Reshaping a minibinder against a YbaB/EbfC family protein

The starting design was a 70-residue minibinder with three helices, modelled against a YbaB/EbfC family nucleoid-associated protein from Candidatus Dojkabacteria bacterium. All structures and binding outcomes here were computed, and none came from an assay.

Target sequence: MGIMNVPKAMYKAQQAKKQMSKIQVAGTSGSVSILMNGLNEIVEIEIDEEGLTDSDTISRDEFEKILKKLKDQFKNAMSDAKEQLEKEMMNSANLDDIKEMLGL

Starting binder: DEEAAARILEAALEDPDYRFTKREIRLLVTFAIKLLAKVSGSPVNPNGVPVGFALDLLLEEFERRRRRRQ

Structure prediction before any mutation:
């Protein structure tokens, strides 16, 4: 192929974006699980209520402690998800697929 | 549901001995996250900072109200 047309380049860019959105990874920390895609979008957030406490009911003081714990777990789960995404994006199979779509 | 979360918050603020169930805690946290996602206009914030902000706001509101009731 000599000179690539602008519409064809835009089509390939759109296909690469679609392919990246299909890449999904999970990050976890404690009770928090986050599903993230290749566009750095959060697809889903899950919180395991069974892991929050051993008690059936929670006092107001315990509620505050749980929120602080969940905030830390959310931060760590986000960091874990981003790390997993970097590893997935560097996977040779995924990189090769993206290179093929872009004609590289 | 927003109405359920509001009722739980009101009950907890009026009763210093209120005890939350695990289900109530999940509802409150889920509500805060959904509200933040709705306000942001995105399919859920990709960097996580707004969700942490929603949890911070919820925590600050409970601390502020608890201090006033002491």
């Amino acid at each position: 192929m000599g000179i690539m047309n602008v519409p064809k380049a835009m089509y390939k860019a759109q296909q690469a974006k679609k392919q990246m959105s299909k890449i999904q990874v999970a990050g976890t920390s404690g009770s928090v699980s986050i599903l993230m895609n290749g566009l750095n979008e959060i697809v889903e957030i899950e919180i395991d209520e069974e892991g929050l406490t051993d008690s059936d009911t929670i006092s107001r003081d315990e509620f505050e402690k749980i929120l602080k714990k969940l905030k830390d777990q959310f931060k760590n789960a986000m960091s874990d998800a981003k790390e997993q995404l970097e590893k997935e994006m560097m996977n040779s199979a995924n990189l090769d697929d993206i290179k093929e779509m872009l004609g590289l | 549901d927003e109405e359920a979360a509001a009722r739980i918050l009101e009950a907890a603020l009026e009763d210093p001995d209120y005890r939350f169930t695990k289900r109530e805690i999940r509802l409150l946290v889920t509500f805060a996250i959904k509200l933040l996602a709705k306000v942001s206009g995105s399919p859920v914030n990709p960097n996580g900072v707004p969700v942490g902000f929603a949890l911070d706001l919820l925590l600050e509101e409970f601390e502020r109200r608890r201090r006033r009731r002491q």

The binder's second and third helices lay across a hydrophobic stretch of the target that included F63, L67 and F74. Binder loop residues R19 and F20 hydrogen-bonded to target T57 and I58, while binder R26 and D56 formed salt bridges with target E49 and K71, respectively. Each candidate carried replacements in the binder and was compared with the baseline, the best design up to that point.

The first candidate combined D56G and L58V in the third helix, where D56 had paired with target K71 and L58 had grazed target F63 and L67. With these replacements, predicted affinity decreased. No reliable pose emerged, so any explanation is tentative, but glycine cannot form a salt bridge and tends to destabilize helices.

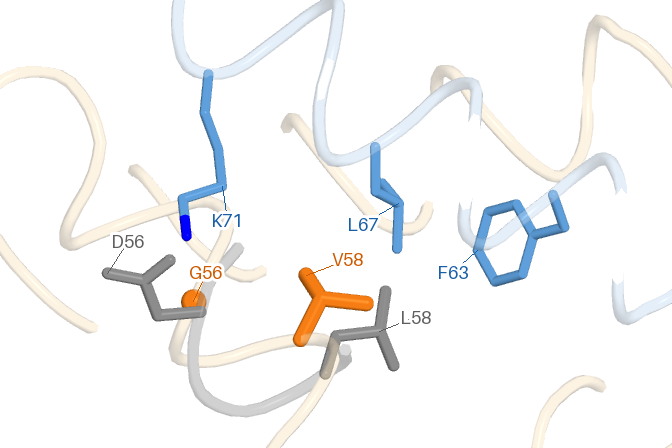
D56G and L58V near target F63, L67 and K71, with old side chains gray, new ones orange and target residues blue. In every panel, a dashed line is a polar contact in that particular model; a bond that most other predictions lack is treated as absent in the text.

Next came R26H and R69V. R26, in the second helix, had paired with target E49, while R69, near the binder's end, had no steady partner. Swapping these in left an about equally good binder in the prediction. H26 rested against target I47 and the salt bridge disappeared, suggesting that this pairing was dispensable here.

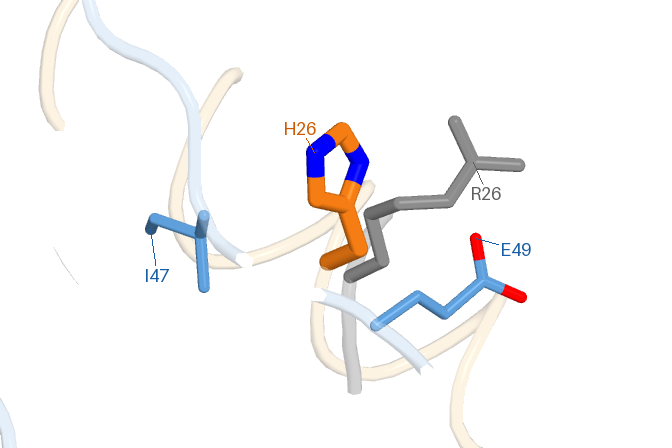
R26H beside target I47 and E49.

R69E reversed the charge of that same unpartnered R69. When it was introduced, the modelled complex was much tighter, and this became the baseline. E69 formed a salt bridge with target R60, which also gained a backbone hydrogen bond with binder D15. Since the valine candidate had brought no gain, supplying a negative charge probably mattered more than removing a positive one.

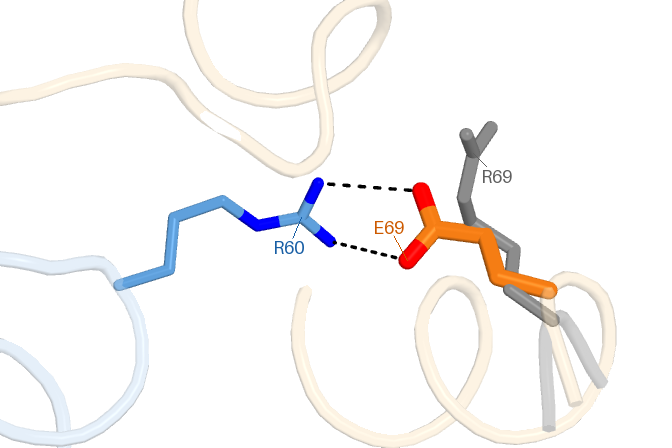
R69E beside target R60.

A12S, L13A and I25L followed. A12 and L13, in the first helix, had brushed target R60, and I25 had nestled among target L52, I58, F63 and I66. Predicted binding was badly impaired. L25 kept those neighbors and S12 made a backbone hydrogen bond to target R60, while A13 lost touch. These modest local changes did not explain so large a drop.

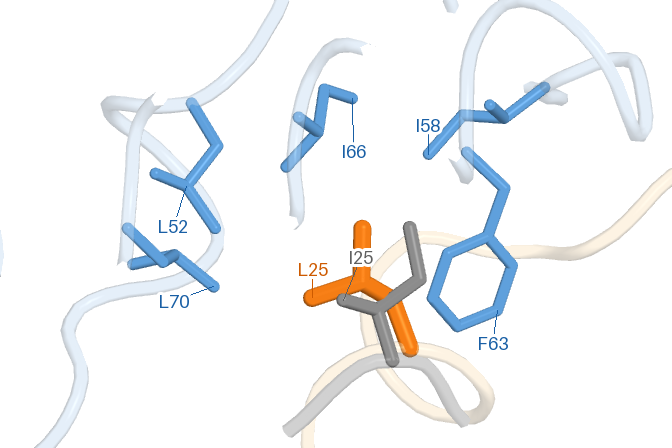
I25L among target L52, I58, F63, I66 and L70.

Another candidate joined I25R, R26V and E63Q. I25 had occupied its hydrophobic patch, R26 had paired with target E49, and binder E63 had sat near the like-charged target E64. The combination was computed to be strongly unfavorable. R25 took over the bridge to target E49 but no longer packed against target L52 or I66. Putting a charge in that greasy site was a plausible cause, though it was not tested alone.

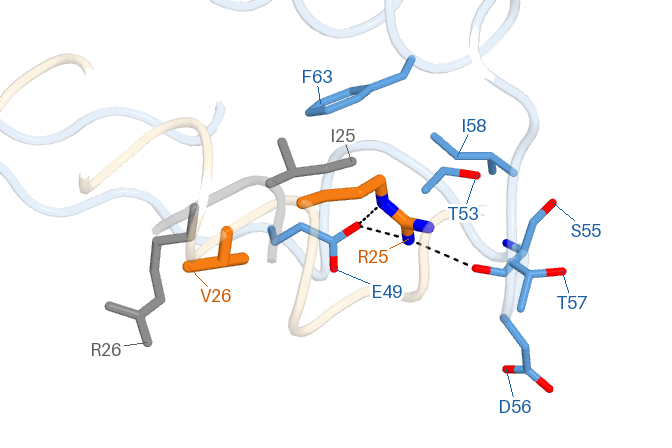
I25R and R26V near target E49, S55, I58 and F63.

T30E, K34N and R66N came together. T30 and K34 had lightly touched target I47 and E44, respectively, and R66 had formed a salt bridge with target E64. With this set, expected affinity fell. N66 hydrogen-bonded to target R60 instead, E30 stayed near target I47, and N34 had no steady contact. Losing the bridge, or making the binder more negative near target E44, may have been responsible.

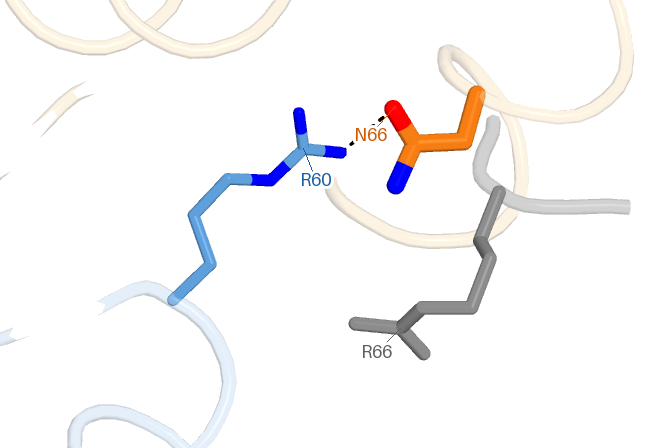
R66N near target R60, with the old binder laid onto the new pose.

E63L, R66F and E69F made the end of the third helix hydrophobic. Binder E63 and R66 had faced target E64, and E69 had paired with target R60. The swap left a much weaker predicted binder. L63 packed against target E64, L67 and K68, and F66 against target R60, which F69 only skimmed. The added packing apparently could not make up for the lost salt bridges.

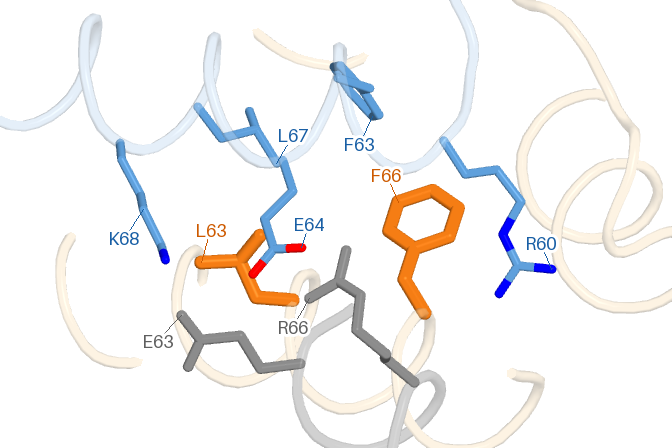
E63L and R66F near target R60, E64, L67 and K68, with the old binder laid onto the new pose.

The next replacements were A12K, P46S and R66S. A12 had grazed target R60, the loop residue P46 had rested on target N40 and M78, and R66 had paired with target E64. Once they were introduced, the computed complex was far weaker. S46 made a backbone hydrogen bond to target K82, K12 found no steady partner, and S66 merely brushed target R60. A looser loop and the missing bridge could both have contributed.

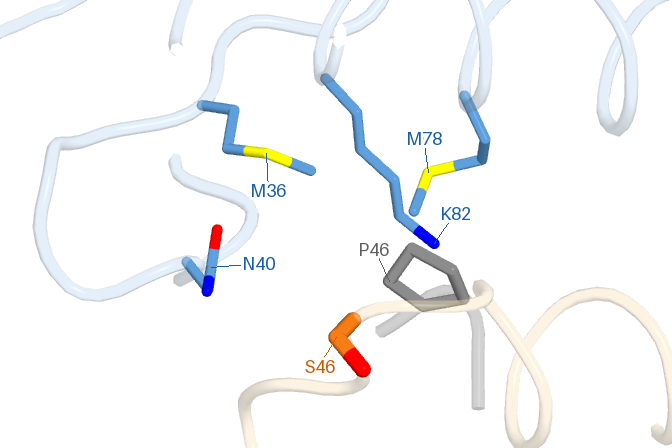
P46S near target M36, N40, M78 and K82.

F62I, on its own, replaced a third-helix ring that had lain against target R60, F63 and E64. In predicted binding, this variant was severely impaired. I62 still reached target R60 and F63 but not E64, and binder F20 lost packing on target I58 and S59. The flat ring probably fitted this surface in a way that a smaller, branched side chain could not.

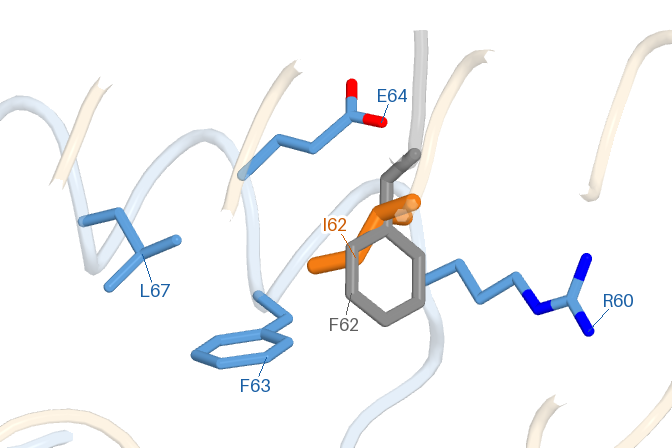
F62I beside target R60, F63, E64 and L67.

R26K changed the arginine that had packed against target I47 and paired with target E49. The computed effect was negligible. K26 kept those contacts, adding a salt bridge to target E46 and a hydrogen bond to the backbone of target I47. Extra polar contacts may have earned little because they compete with water.

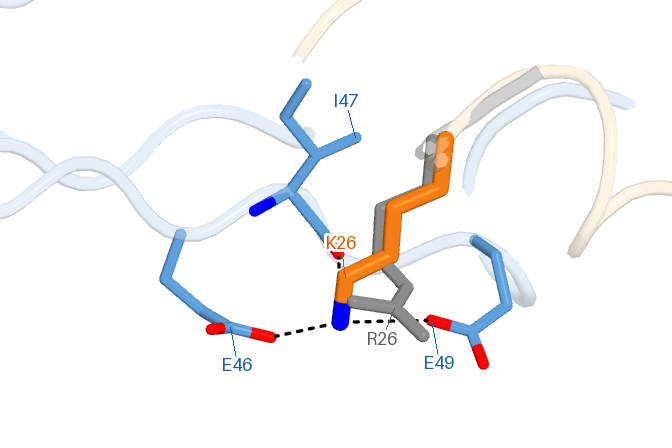
R26K beside target E46, I47 and E49.

R64E reversed a third-helix charge that had no lasting contact with the target. With it, predicted affinity stayed about where it was. The new glutamate found no partner either, suggesting that the earlier benefit of R69E came from placement more than from overall charge.

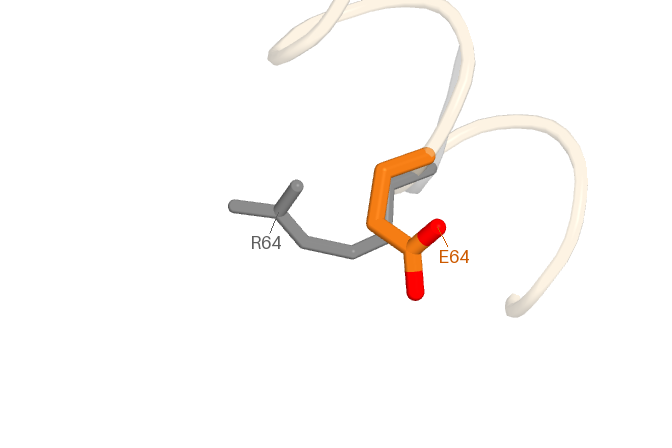
R64E, with no target residue close enough to draw.

R26G and L55F were then paired. R26 had contacted target I47 and E49, while L55, in the third helix, had lain against target L70, K71 and F74. Swapping them in left a weaker binder in the model. G26 hardly reached target E49, and F55 lost target F74 despite its size. Either a more flexible helix or an ill-fitting ring could account for the decline.

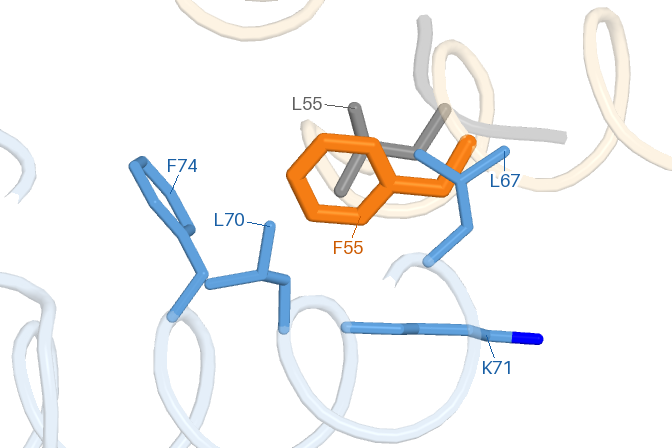
L55F among target L67, L70, K71 and F74.

G52L and L55I altered neighboring turns of the third helix, where G52 had just touched target K71 and L55 had met target L70, K71 and F74. When both were introduced, the predicted complex was tighter, and they joined R69E in the baseline. L52 reached target K75 and M78, while I55 sat against target L67, K71 and F74. Leucine plausibly filled empty space and steadied the helix, although neither replacement was isolated.

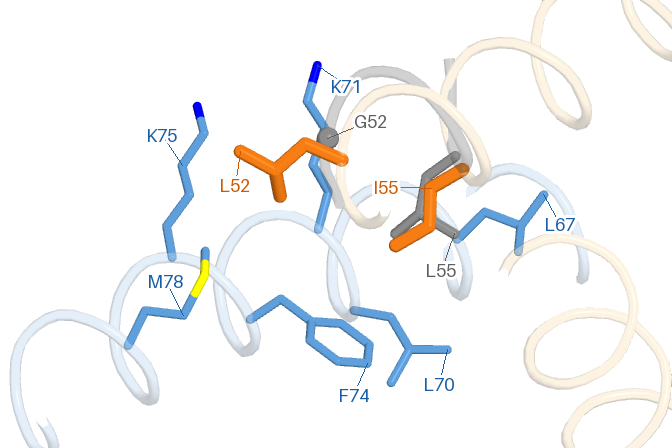
G52L and L55I along target L67, K71, F74, K75 and M78.

A12V, K22L and G48Q came next. A12 had made a backbone hydrogen bond to target R60, K22 had touched target E49 and bonded to the backbone of target T53, and the loop residue G48 had skimmed target I42 and M78. Modelled binding was greatly impaired. The binder could not be placed with confidence, leaving the cause uncertain, though a leucine side chain cannot hydrogen-bond as lysine does.

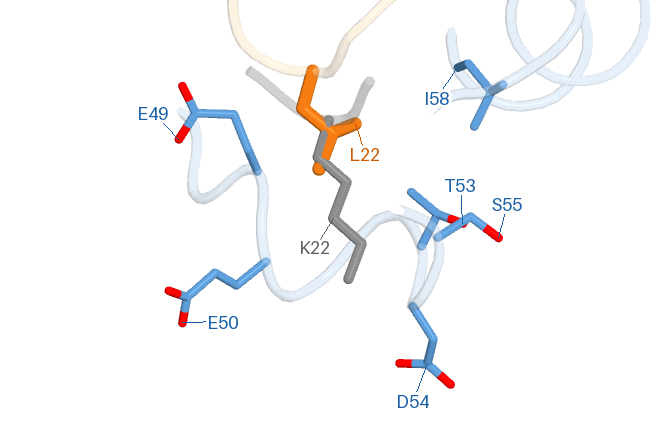
K22L near target E49, T53, D54 and S55.

A12K was then tried alone, at the alanine that had shared a backbone hydrogen bond with target R60. The prediction was unfavorable. K12 made no steady contact, and target R60 lost binder D15 and Y18 while gaining a bond with binder L13. A long, positive side chain may have unsettled the arrangement around that arginine.

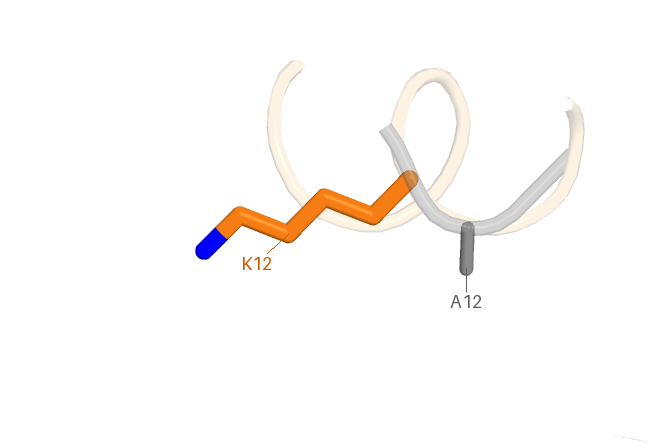
A12K, with no target residue near enough to show.

L59F and F62W enlarged two third-helix residues. L59 had packed against target E64, L67 and K68, and F62 against target F63 and E64. With this pair, computed affinity dropped sharply. F59 lost target K68, and W62 traded target E64 for R60. Binder I25 and L52 also lost some packing, hinting that the added bulk disturbed the wider fit.

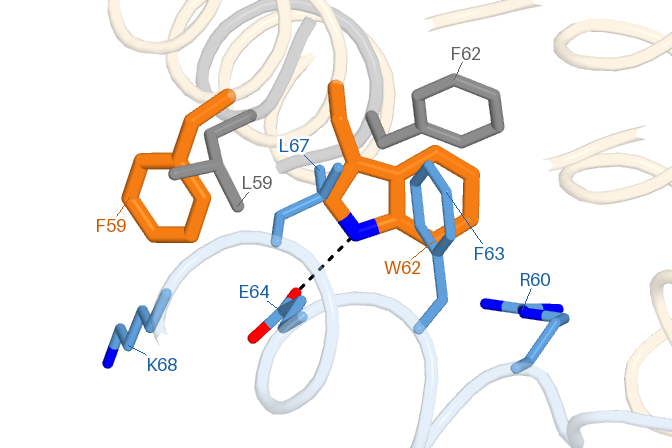
L59F and F62W beside target R60, F63, E64, L67 and K68.

V29M, V44I and L58F added size at scattered sites. V29 had met target I47 and L70, V44 target I42, and L58 target L67. The exchange left a far weaker predicted binder. M29 kept only target L70, I44 shifted to target E41, and F58 stayed on target L67. Packing by binder I25 and I33 also thinned, so the larger side chains may have held the surfaces apart.

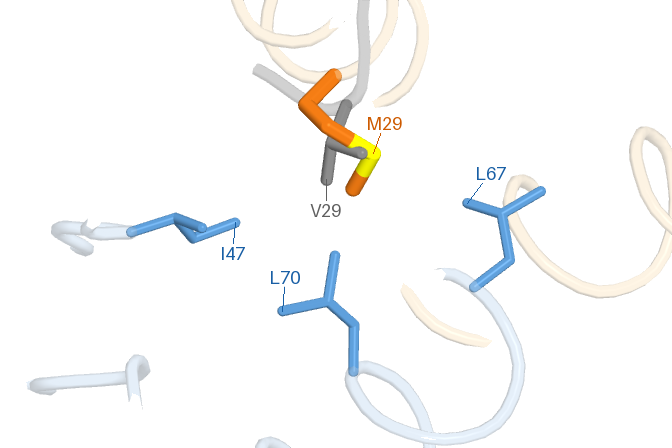
V29M near target I47, L67 and L70.

K22R replaced the second-helix lysine that had rested on target E49 and bonded to the backbone of target T53. When it was introduced, the modelled complex was weaker. R22 hydrogen-bonded along the target backbone from T53 to D56 but left target E49, and binder L52 lost target M78. The lost packing may have outweighed the new bonds, though the contacts did not settle this.

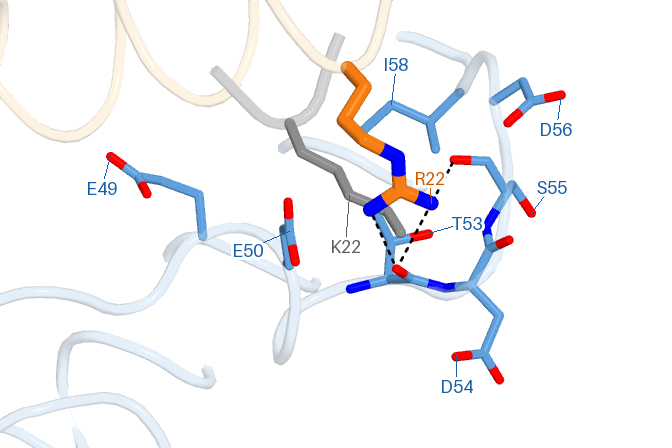
K22R beside target E49, T53, D54, S55 and D56.

K22R was also combined with F20L and L28I. K22 had contacted target E49 and T53, F20 had lain against target I58, S59, R60 and F63, and L28 had grazed target F63. Predicted binding improved, making this the baseline. L20 kept the backbone bond to target I58 and packed only against target F63, which I28 still just brushed. R22 bonded to the target backbone from T53 to S55, this time staying on target E49. Because K22R alone had hurt, one or both companion replacements presumably mattered, perhaps by letting the arginine settle differently.

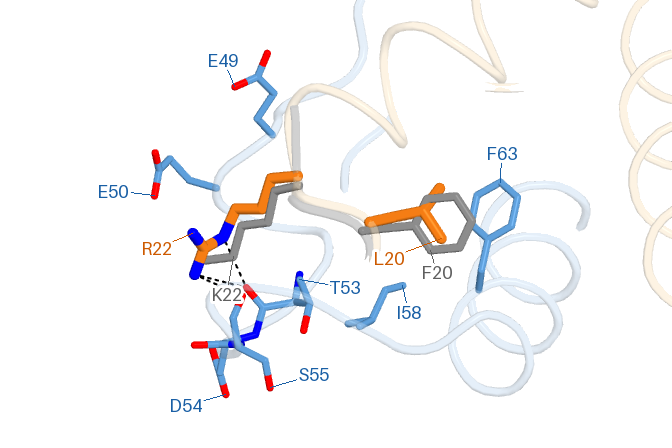
F20L and K22R near target E49, T53, D54, S55, I58 and F63.

That candidate was the best overall, carrying F20L, K22R, L28I, G52L, L55I and R69E. It was predicted to bind far better than the starting design, and its interface was modelled with confidence.

Final binder: DEEAAARILEAALEDPDYRLTRREIRLIVTFAIKLLAKVSGSPVNPNGVPVLFAIDLLLEEFERRRRREQ

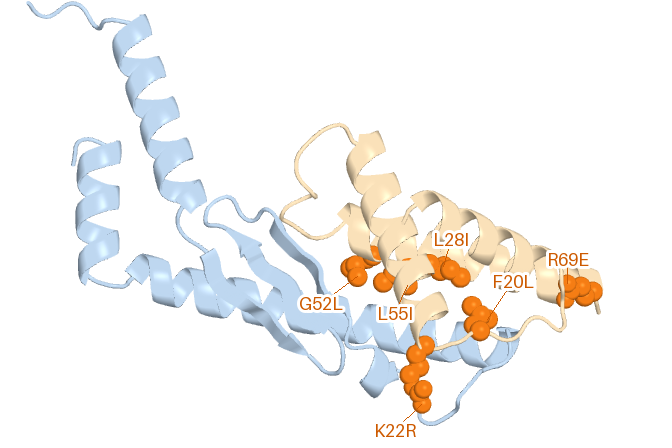
The whole final complex, with the target pale blue, the binder pale orange and side chains that differ from the start as orange spheres.

For this target, the predictions favor a closely fitted hydrophobic core. Binder I25 sits among target L52, I58, F63 and I66, with binder V29 and I33 continuing the strip toward target F74. On the third helix, aliphatic residues at 51, 52, 55, 58 and 59 cover the target from L67 to M78, and phenylalanine at 62 lies against target F63.

Around that core, they favor attending to target R60, with glutamate at binder position 69 and backbone hydrogen bonds involving binder A12 and D15. The target loop from T53 to I58 is held by hydrogen bonds from binder R19, the backbone at 20 and a basic residue at 22, where arginine was favored only alongside L20 and I28. Binder D56 and R66, paired with target K71 and E64, look worth keeping, although neither was changed alone. Binder position 26 accepts lysine as readily as arginine.

The predictions argue against isoleucine at binder position 62 and lysine at 12. Less directly, since these replacements came in groups, they also discourage a charge at 25, new glycines in the helices, a hydrophobic end to the third helix, and extra bulk where the core already fits.